# Shaping a nanobody against a Rhizorhabdus NTF2 family protein

A methionine sits in a loop of this target, a nuclear transport factor 2 (NTF2) family protein from Rhizorhabdus, where several nanobody side chains meet it. All structures and outcomes here come from computer prediction, with nothing measured in an assay.

Target sequence: MAALTACSVEERGALEAVAIAYCRAVDRIGDVDGVLDLFTPDAVYDLSGIGMGEFAGHEGIRGFFEAAFPTMTHAAHYVSNFAVLAFDGPSAEAEGYVHAFARNVDGSMIDVKACYRFAFALDDAGWKISGLSIRLLLPPAS

Starting nanobody: QVQLQESGGGLVQPGGSLRLSCAASGTGSGILAMGWYRQAPGKERELVASINRFGGTEYAESVEGRFTISRDNVKNTLYLQMNSLKPEDTAMYYCRDIVSDSWGQGTQVTVSS

Computed backbone of the complex, before any changes:
């Protein structure tokens, strides 16, 4: 077997669709339940790679978005270069490059180039995010 | 390169107040998270307070209720309002861009009993 786990075109498409659904849910600004529906109840949302902390479960993730959404007026997340890194039937891991833009109510803007690492779990309702972590593709020079 | 410059330190009496400022430049895409750290002579540098771009904050237990961190995202400036100062708050205070791990040169706060 090669280093890559076998994953059908259909299964890859389903995983990528969840990643895209996450991006679109965040871009709607204010749709906290729409975001939570994409995560398993005990998922880990790890934003420590961009300095924003780690949030556990639906309670933690809700808290983050309830704090973040009121500060935002515009958002766009573009996901590309999606790659499945591991696939074991009911579990999967993947990465995607995400270019994220946002404008805050104070007029300030962010422009982030990051790699999102997804862990997925399959349940009766379909694929859900069980973990999401972020690292910068272009960290600031120091 | 992210460049950080602290100001606002000085000598103050116990119970007094100071406001520290940190101006950031060279950030291109904006600063996502910043913090104030302090180091007293003979001690390790410790986190005082941090703040992310969305206003989420963290405070050291020893300063909670007395210090307030804030930031101006447009000016890329970080602030630390220090109230009810105590002699044990005496230290060099450093501004940090947490993501890039960039540090300022520090500003001295001395609380004279």
């Amino acid at each position: 077997m090669a280093a890559l786990t076998a994953c059908s075109v259909e299964e890859r498409g389903a995983l990528e669709a969840v990643a895209i659904a996450y991006c679109r849910a965040v871009d709607r600004i204010g749709d906290v339940d729409g975001v939570l529906d994409l995560f398993t109840p005990d998922a880990v949302y790890d934003l420590s790679g961009i300095g924003m902390g780690e949030f556990a479960g639906h309670e933690g993730i809700r808290g983050f978005f309830e704090a973040a959404f009121p500060t935002m007026t515009h958002a766009a997340h573009y996901v590309s270069n999606f790659a499945v890194l591991a696939f074991d039937g009911p579990s999967a891991e993947a990465e995607g490059y995400v270019h994220a833009f946002a404008r805050n109510v104070d007029g300030s803007m962010i422009d982030v180039k990051a790699c999102y690492r997804f862990a997925f779990a399959l349940d009766d309702a379909g694929w859900k995010i069980s973990g999401l972590s972020i690292r910068l593709l272009l960290p600031p020079a120091s | 390169q992210v460049q950080l410059q602290e100001s606002g330190g000085g000598l103050v009496q116990p119970g007094g107040s100071l406001r520290l400022s940190c101006a950031a430049s060279g950030t291109g895409s904006g600063i996502l998270a910043m913090g104030w750290y302090r180091q007293a002579p003979g001690k390790e540098r410790e986190l005082v307070a941090s703040i992310n771009r969305f206003g989420g904050t963290e405070y050291a237990e020893s300063v909670e209720g007395r210090f307030t961190i804030s930031r101006d995202n447009v000016k890329n400036t970080l602030y630390l309002q220090m109230n009810s100062l105590k002699p044990e708050d005496t230290a060099m205070y450093y501004c940090r861009d947490i993501v890039s791990d960039s540090w300022g040169q520090g500003t001295q706060v001395t609380v004279s009993s």

Numbering is sequential along each chain rather than following an antibody scheme. Substitutions are always in the nanobody, and each round is built on and compared with the current lead, the best design so far.

## CDR2 and CDR3

What happens when Asn52 to Asp, Ser100 to Leu and Asp101 to Asn are combined? Asn52 in CDR2 touches target Met52. In CDR3, Ser100 touches target Pro140, while Asp101 has no steady partner. The trio is predicted to diminish binding sharply and is dropped. The model cannot place this variant reliably. A charge beside the nonpolar methionine may be costly, but no single substitution can be blamed.

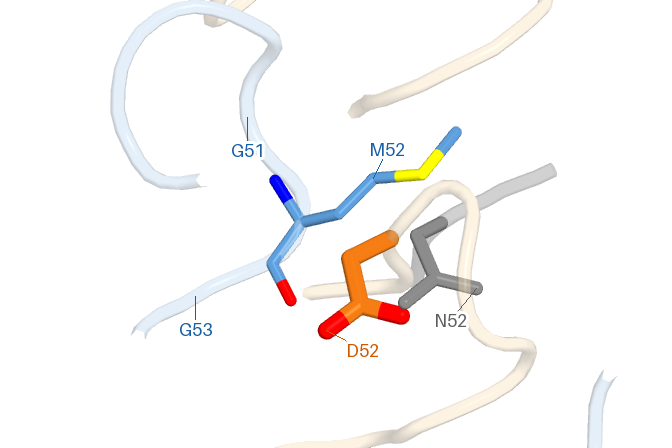
Asn52 to Asp near target Gly51, Met52 and Gly53, with the old side chain gray, the new one orange and target residues blue. Throughout, dashed lines are the polar contacts of just the one model drawn; the description keeps to bonds found in a majority of the models.

How does Ser100 to Gly fare, removing the side chain that meets target Pro140? Predicted binding is about the same, so the starting design stays. Gly100 has no steady contact, and the pose shifts. Nanobody Gly30 gains a backbone hydrogen bond with target Met109 and Arg96 reaches Pro140, while Arg53 lets go of target Ser108 and Ile110, and Leu32 of Val112. Gains and losses may cancel.

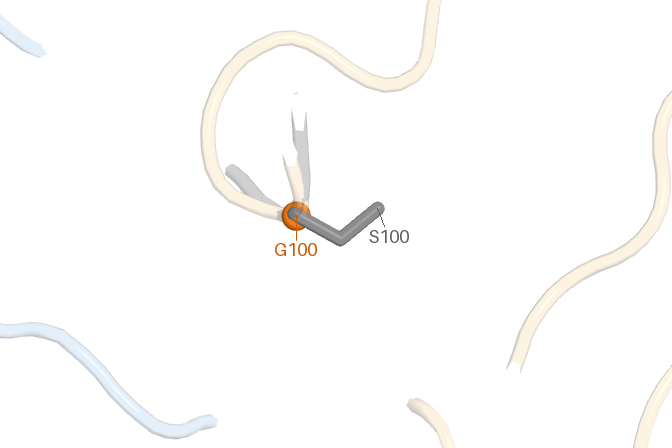
Ser100 to Gly, with no target residue near enough to be drawn.

What does Arg53 to Tyr do in CDR2? The arginine hydrogen-bonds to target Ser108 and lies against Ile110. The modelled interface improves, and this becomes the current lead. Tyr53 rests on target Asn104, Met109 and Ile110, and hydrogen-bonds to the Ser108 side chain and the backbone of Ser108 and Met109. A rigid ring with a polar tip probably suits these strands better than a flexible, charged chain.

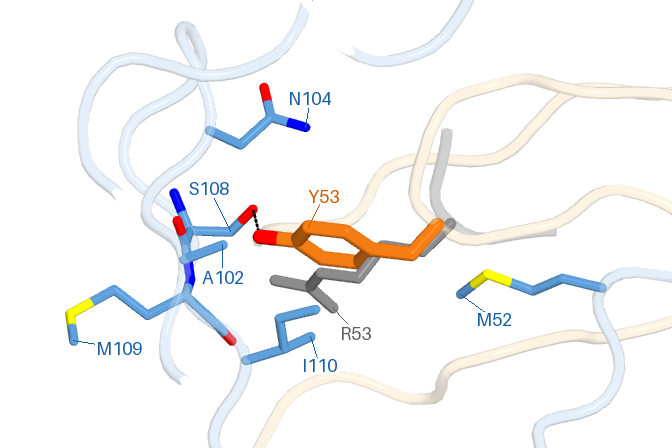
Arg53 to Tyr among target Asn104, Ser108, Met109 and Ile110.

## CDR1 and CDR3

What follows from Gly30 to Ser in CDR1, where the current lead has a backbone hydrogen bond with target Met109? Predicted binding hardly moves, and glycine stays. Ser30 keeps that bond and adds another to the Met109 backbone. The addition may only replace a bond to water.

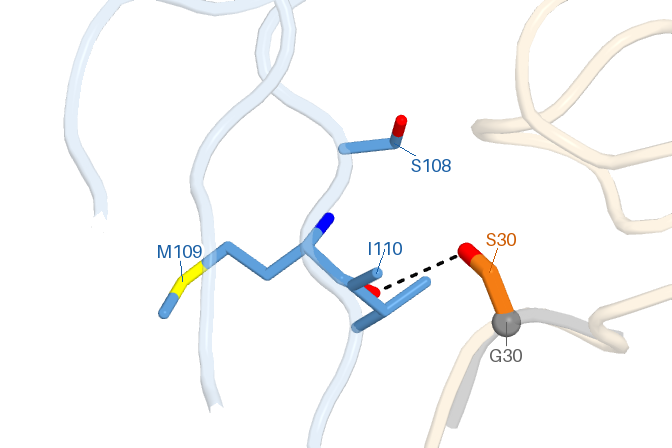
Gly30 to Ser beside target Ser108, Met109 and Ile110.

How does Ser100 to Gly behave with Tyr53 present? The serine still touches target Pro140. This variant is predicted to bind more tightly and becomes the current lead. Gly100 only grazes Pro140, but nanobody Asp101 now rests against it, perhaps because glycine lets the loop bend. The same substitution can evidently have different effects in different backgrounds.

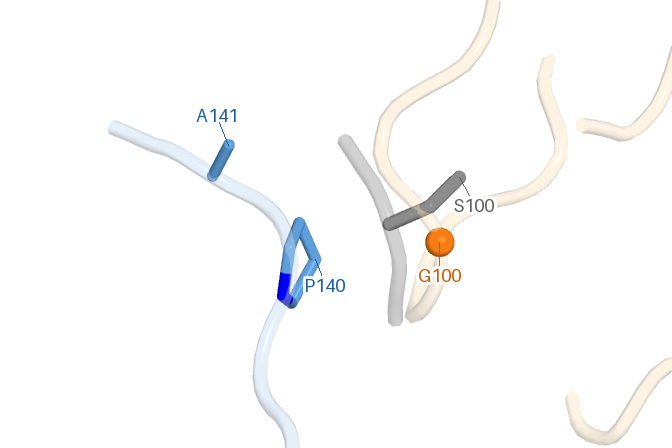
Ser100 to Gly near target Pro140 and Ala141.

What comes of combining Gly30 to Ala, Val99 to Pro and Gly100 to Tyr? Gly30 bonds to the target's Met109 backbone, Val99 touches target Ile50 and Leu136, and Gly100 skims Pro140. The set is predicted to boost binding, and all three enter the current lead. Ala30 keeps the backbone bond, Pro99 keeps Ile50, and Tyr100 covers Leu136 and Pro140, which nanobody Asp101 leaves. Proline may stiffen CDR3 while tyrosine covers nonpolar surface, though the credit cannot be divided.

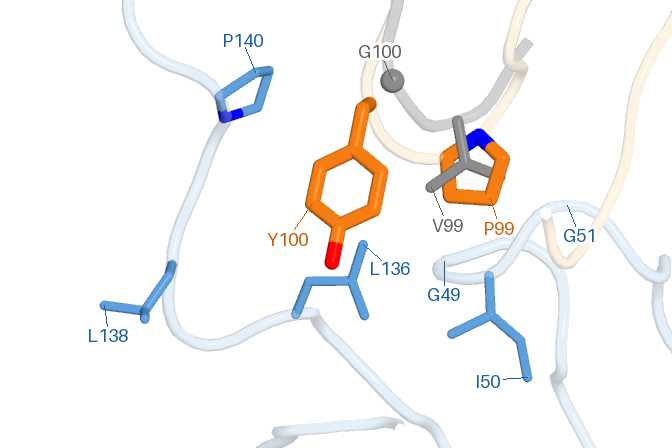
Val99 to Pro and Gly100 to Tyr near target Ile50, Leu136, Leu138 and Pro140.

## The aromatic side chains

What is the effect of Tyr53 to Phe, Phe54 to Ile and Tyr100 to His together? Tyr53 holds the target's Ser108 region, Phe54 nestles among target Met52, Phe64, Ala68 and Met72, and Tyr100 covers Leu136 and Pro140. The modelled interface deteriorates badly, and the set is discarded. In a shifted pose, Phe53 takes over much of Phe54's site, Ile54 meets target Phe55, and His100 moves to target Asp111. Nanobody Leu32 loses target Ile50 and Val112. The original side chains probably help fix the binder's orientation between them.

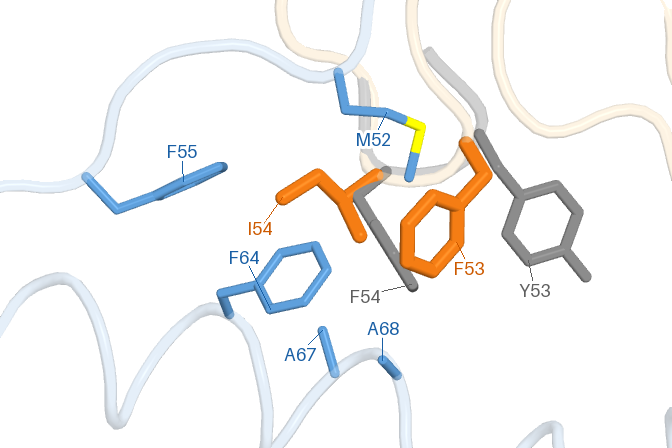
Tyr53 to Phe and Phe54 to Ile with target Met52, Phe55, Phe64 and Ala68.

## Around CDR1

Does Ser29 to Thr matter, given that this CDR1 serine touches target Ile110? It is computed to be about neutral and is not kept. Thr29 touches target Met109 instead, apparently an even trade.

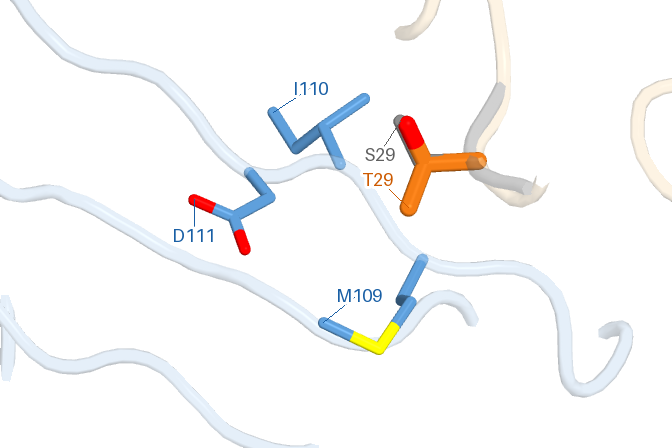
Ser29 to Thr beside target Met109, Ile110 and Asp111.

How do Ser29 to Tyr, Leu32 to Ile and Pro99 to Ile fare as a set? Ser29 touches target Ile110, Leu32 sits among target Ile50, Met52, Ile110 and Val112, and Pro99 meets Ile50. The variant is predicted to bind much more weakly and is set aside. No dependable pose emerges. Isoleucine branches next to the backbone and may fit poorly at 32 or 99, but this round cannot separate the causes.

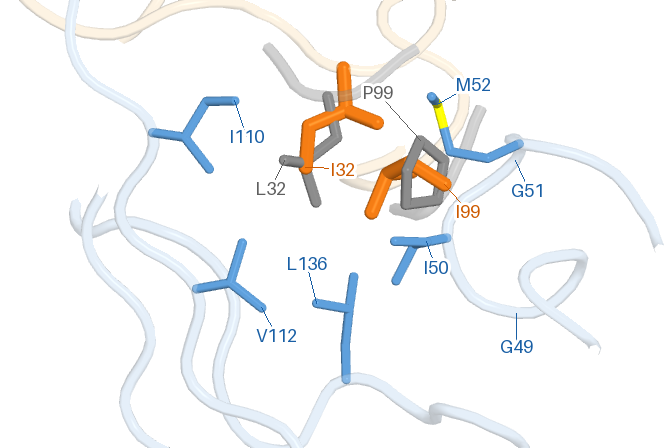
Leu32 to Ile and Pro99 to Ile near target Ile50, Met52, Ile110, Val112 and Leu136.

What about Ser29 to Tyr alone, at the contact with target Ile110? Predicted binding is essentially unchanged, so serine stays. Tyr29 spreads over target Met109, Ile110 and Asp111 to no evident benefit. This points to the other substitutions as the likelier source of the previous round's loss.

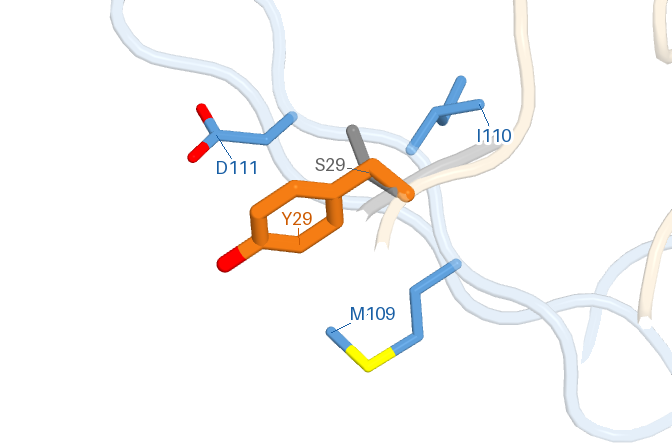
Ser29 to Tyr alongside target Met109, Ile110 and Asp111.

And Ser29 to Gln, putting a longer polar chain by target Ile110? It is expected neither to help nor to hurt, and is not adopted. Gln29 touches target Ile110 and Asp111 and hydrogen-bonds to the Asp111 backbone, while framework Asn73 loses its bond to target Asp106. Position 29 probably lies at a forgiving edge of the interface.

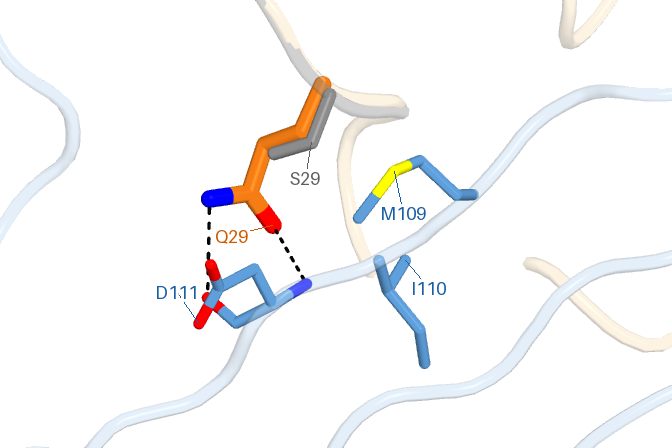
Ser29 to Gln next to target Met109, Ile110 and Asp111.

## Along CDR3

What does Pro99 to Ile do by itself, where proline rests on target Ile50? It is computed to be strongly unfavorable, so proline stays. Ile99 touches target Ile50 and Leu136, as valine did in earlier leads, while nanobody Ala33 loses target Gly51. These contacts do not explain so large a drop. Proline may hold a loop shape that this version of CDR3 needs, or isoleucine may be too bulky.

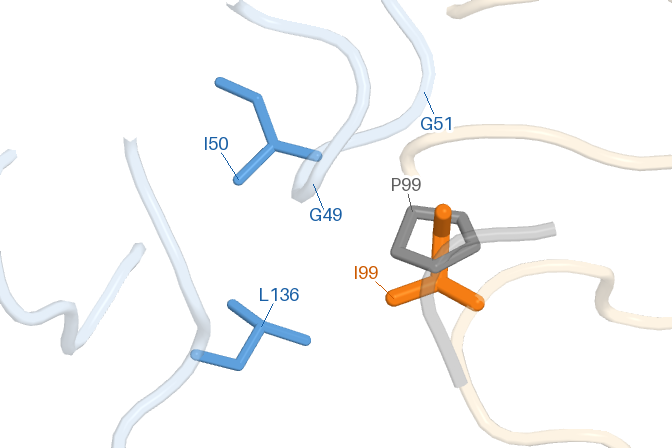
Pro99 to Ile near target Gly49, Ile50, Gly51 and Leu136.

How does Tyr100 to Ile compare, replacing the ring over target Leu136 and Pro140? The modelled interface holds about level, and tyrosine is retained. Ile100 keeps only Pro140, which suggests that neither the ring nor its reach to Leu136 is essential.

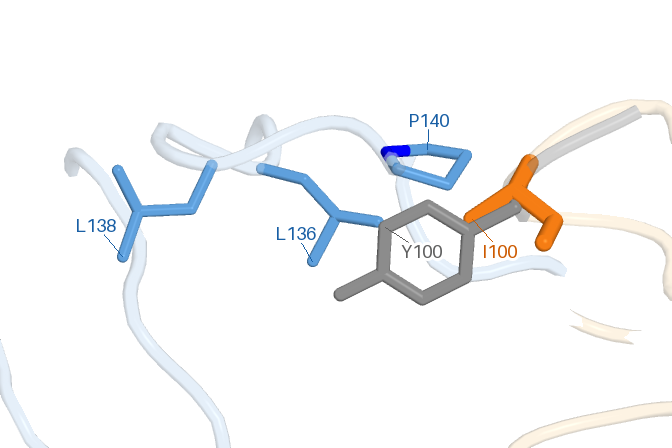
Tyr100 to Ile by target Leu136, Leu138 and Pro140.

What results from Ile98 to Val, at a residue that just brushes target Gly51? Predicted binding stays much as it was, and so does the current lead. Val98 brushes the same glycine, so the missing carbon was probably doing little.

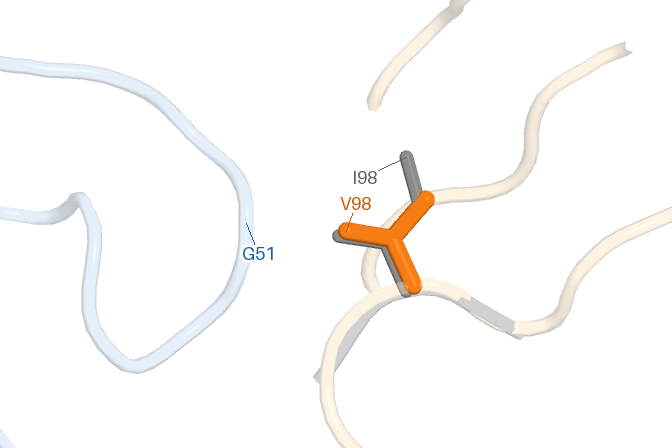
Ile98 to Val near target Gly51.

## CDR2 and its CDR1 neighbors

What does Tyr53 to Phe do alone? The tyrosine lies on target Asn104, Met109 and Ile110 and hydrogen-bonds to Ser108 and Met109. The substitution is expected to hurt and is not kept. Phe53 stays against those residues, but the hydrogen bonds vanish, as does the one from framework Asn73 to target Asp106. Since only the hydroxyl was removed, it likely helps anchor the ring.

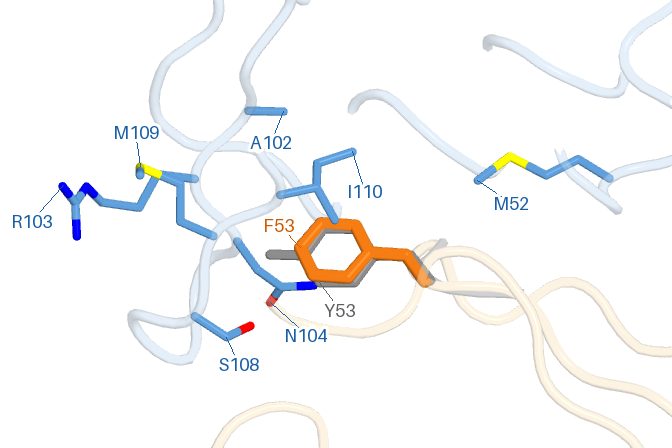
Tyr53 to Phe among target Asn104, Ser108, Met109 and Ile110.

What happens with Leu32 to Ala, Asn52 to Gly and Tyr53 to Gly? Leu32 sits among target Ile50, Met52, Ile110 and Val112, Asn52 touches Met52, and Tyr53 holds the Ser108 region. Together they are predicted to diminish binding severely, and none is kept. The model finds no trustworthy placement. Trimming all three probably hollows out the center of the interface, though their separate shares are unknown.

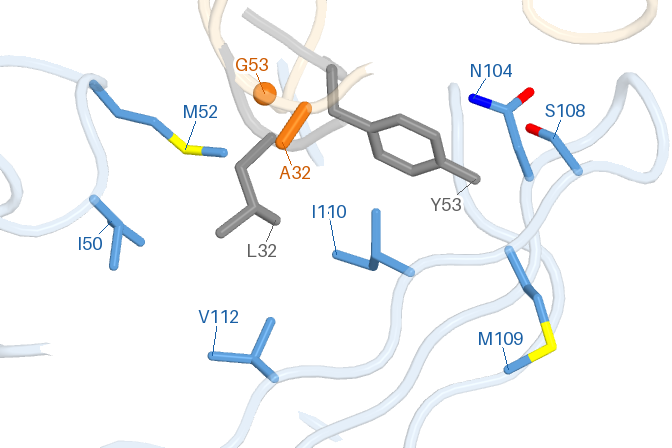
Tyr53 to Gly and Leu32 to Ala near target Ile50, Met52, Ser108, Ile110 and Val112.

How does Ser29 to Asp fare, bringing a charge to the contact with target Ile110? Predicted binding shows little change, and serine stays. Asp29 lies close to target Asp111, which is also negative. Surrounding water may soften the repulsion.

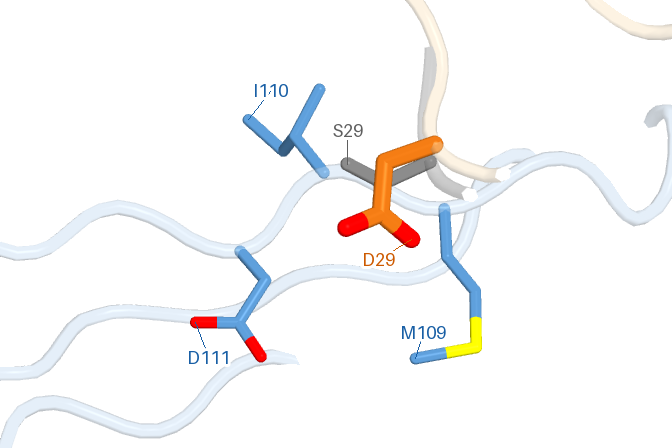
Ser29 to Asp beside target Met109, Ile110 and Asp111.

## What this target wants

The best design carries Gly30 to Ala, Arg53 to Tyr, Val99 to Pro and Ser100 to Tyr. It has a confidently modelled interface and is predicted to bind far more tightly than the starting nanobody.

Final nanobody: QVQLQESGGGLVQPGGSLRLSCAASGTGSAILAMGWYRQAPGKERELVASINYFGGTEYAESVEGRFTISRDNVKNTLYLQMNSLKPEDTAMYYCRDIPYDSWGQGTQVTVSS

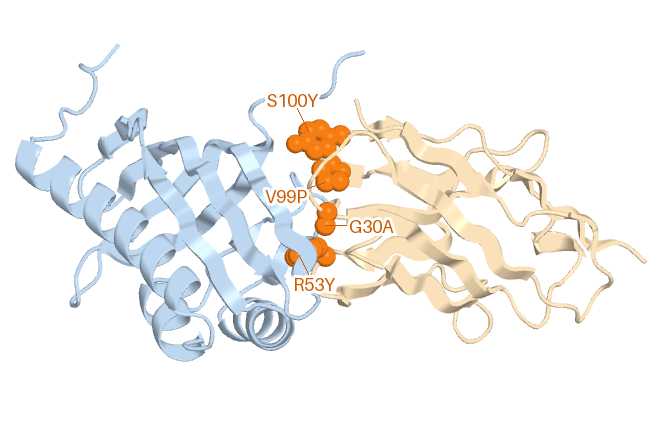
The whole final complex, with the target pale blue, the nanobody pale orange and side chains that differ from the start as orange spheres.

The predictions favor a nonpolar core around target Met52. Nanobody Leu32 spans target Ile50, Met52, Ile110 and Val112, Phe54 reaches the helix at target Phe64 and Ala68, and Asn52 touches the methionine. These three were only changed in combinations, so their individual importance is inferred.

The clearest preferences are at nanobody positions 53 and 99. Position 53 favors tyrosine, with a ring to rest on target Ile110 and a hydroxyl for hydrogen bonding around Ser108 and Met109. Position 99 strongly favors proline over isoleucine beside target Ile50.

The edges are more permissive. Small residues at position 30 keep the backbone bond to target Met109, position 100 accepts tyrosine or isoleucine against target Pro140, and positions 29 and 98 tolerate every single substitution tried. The predictions argue against removing the Tyr53 hydroxyl, putting isoleucine at 99, or altering several core residues at once.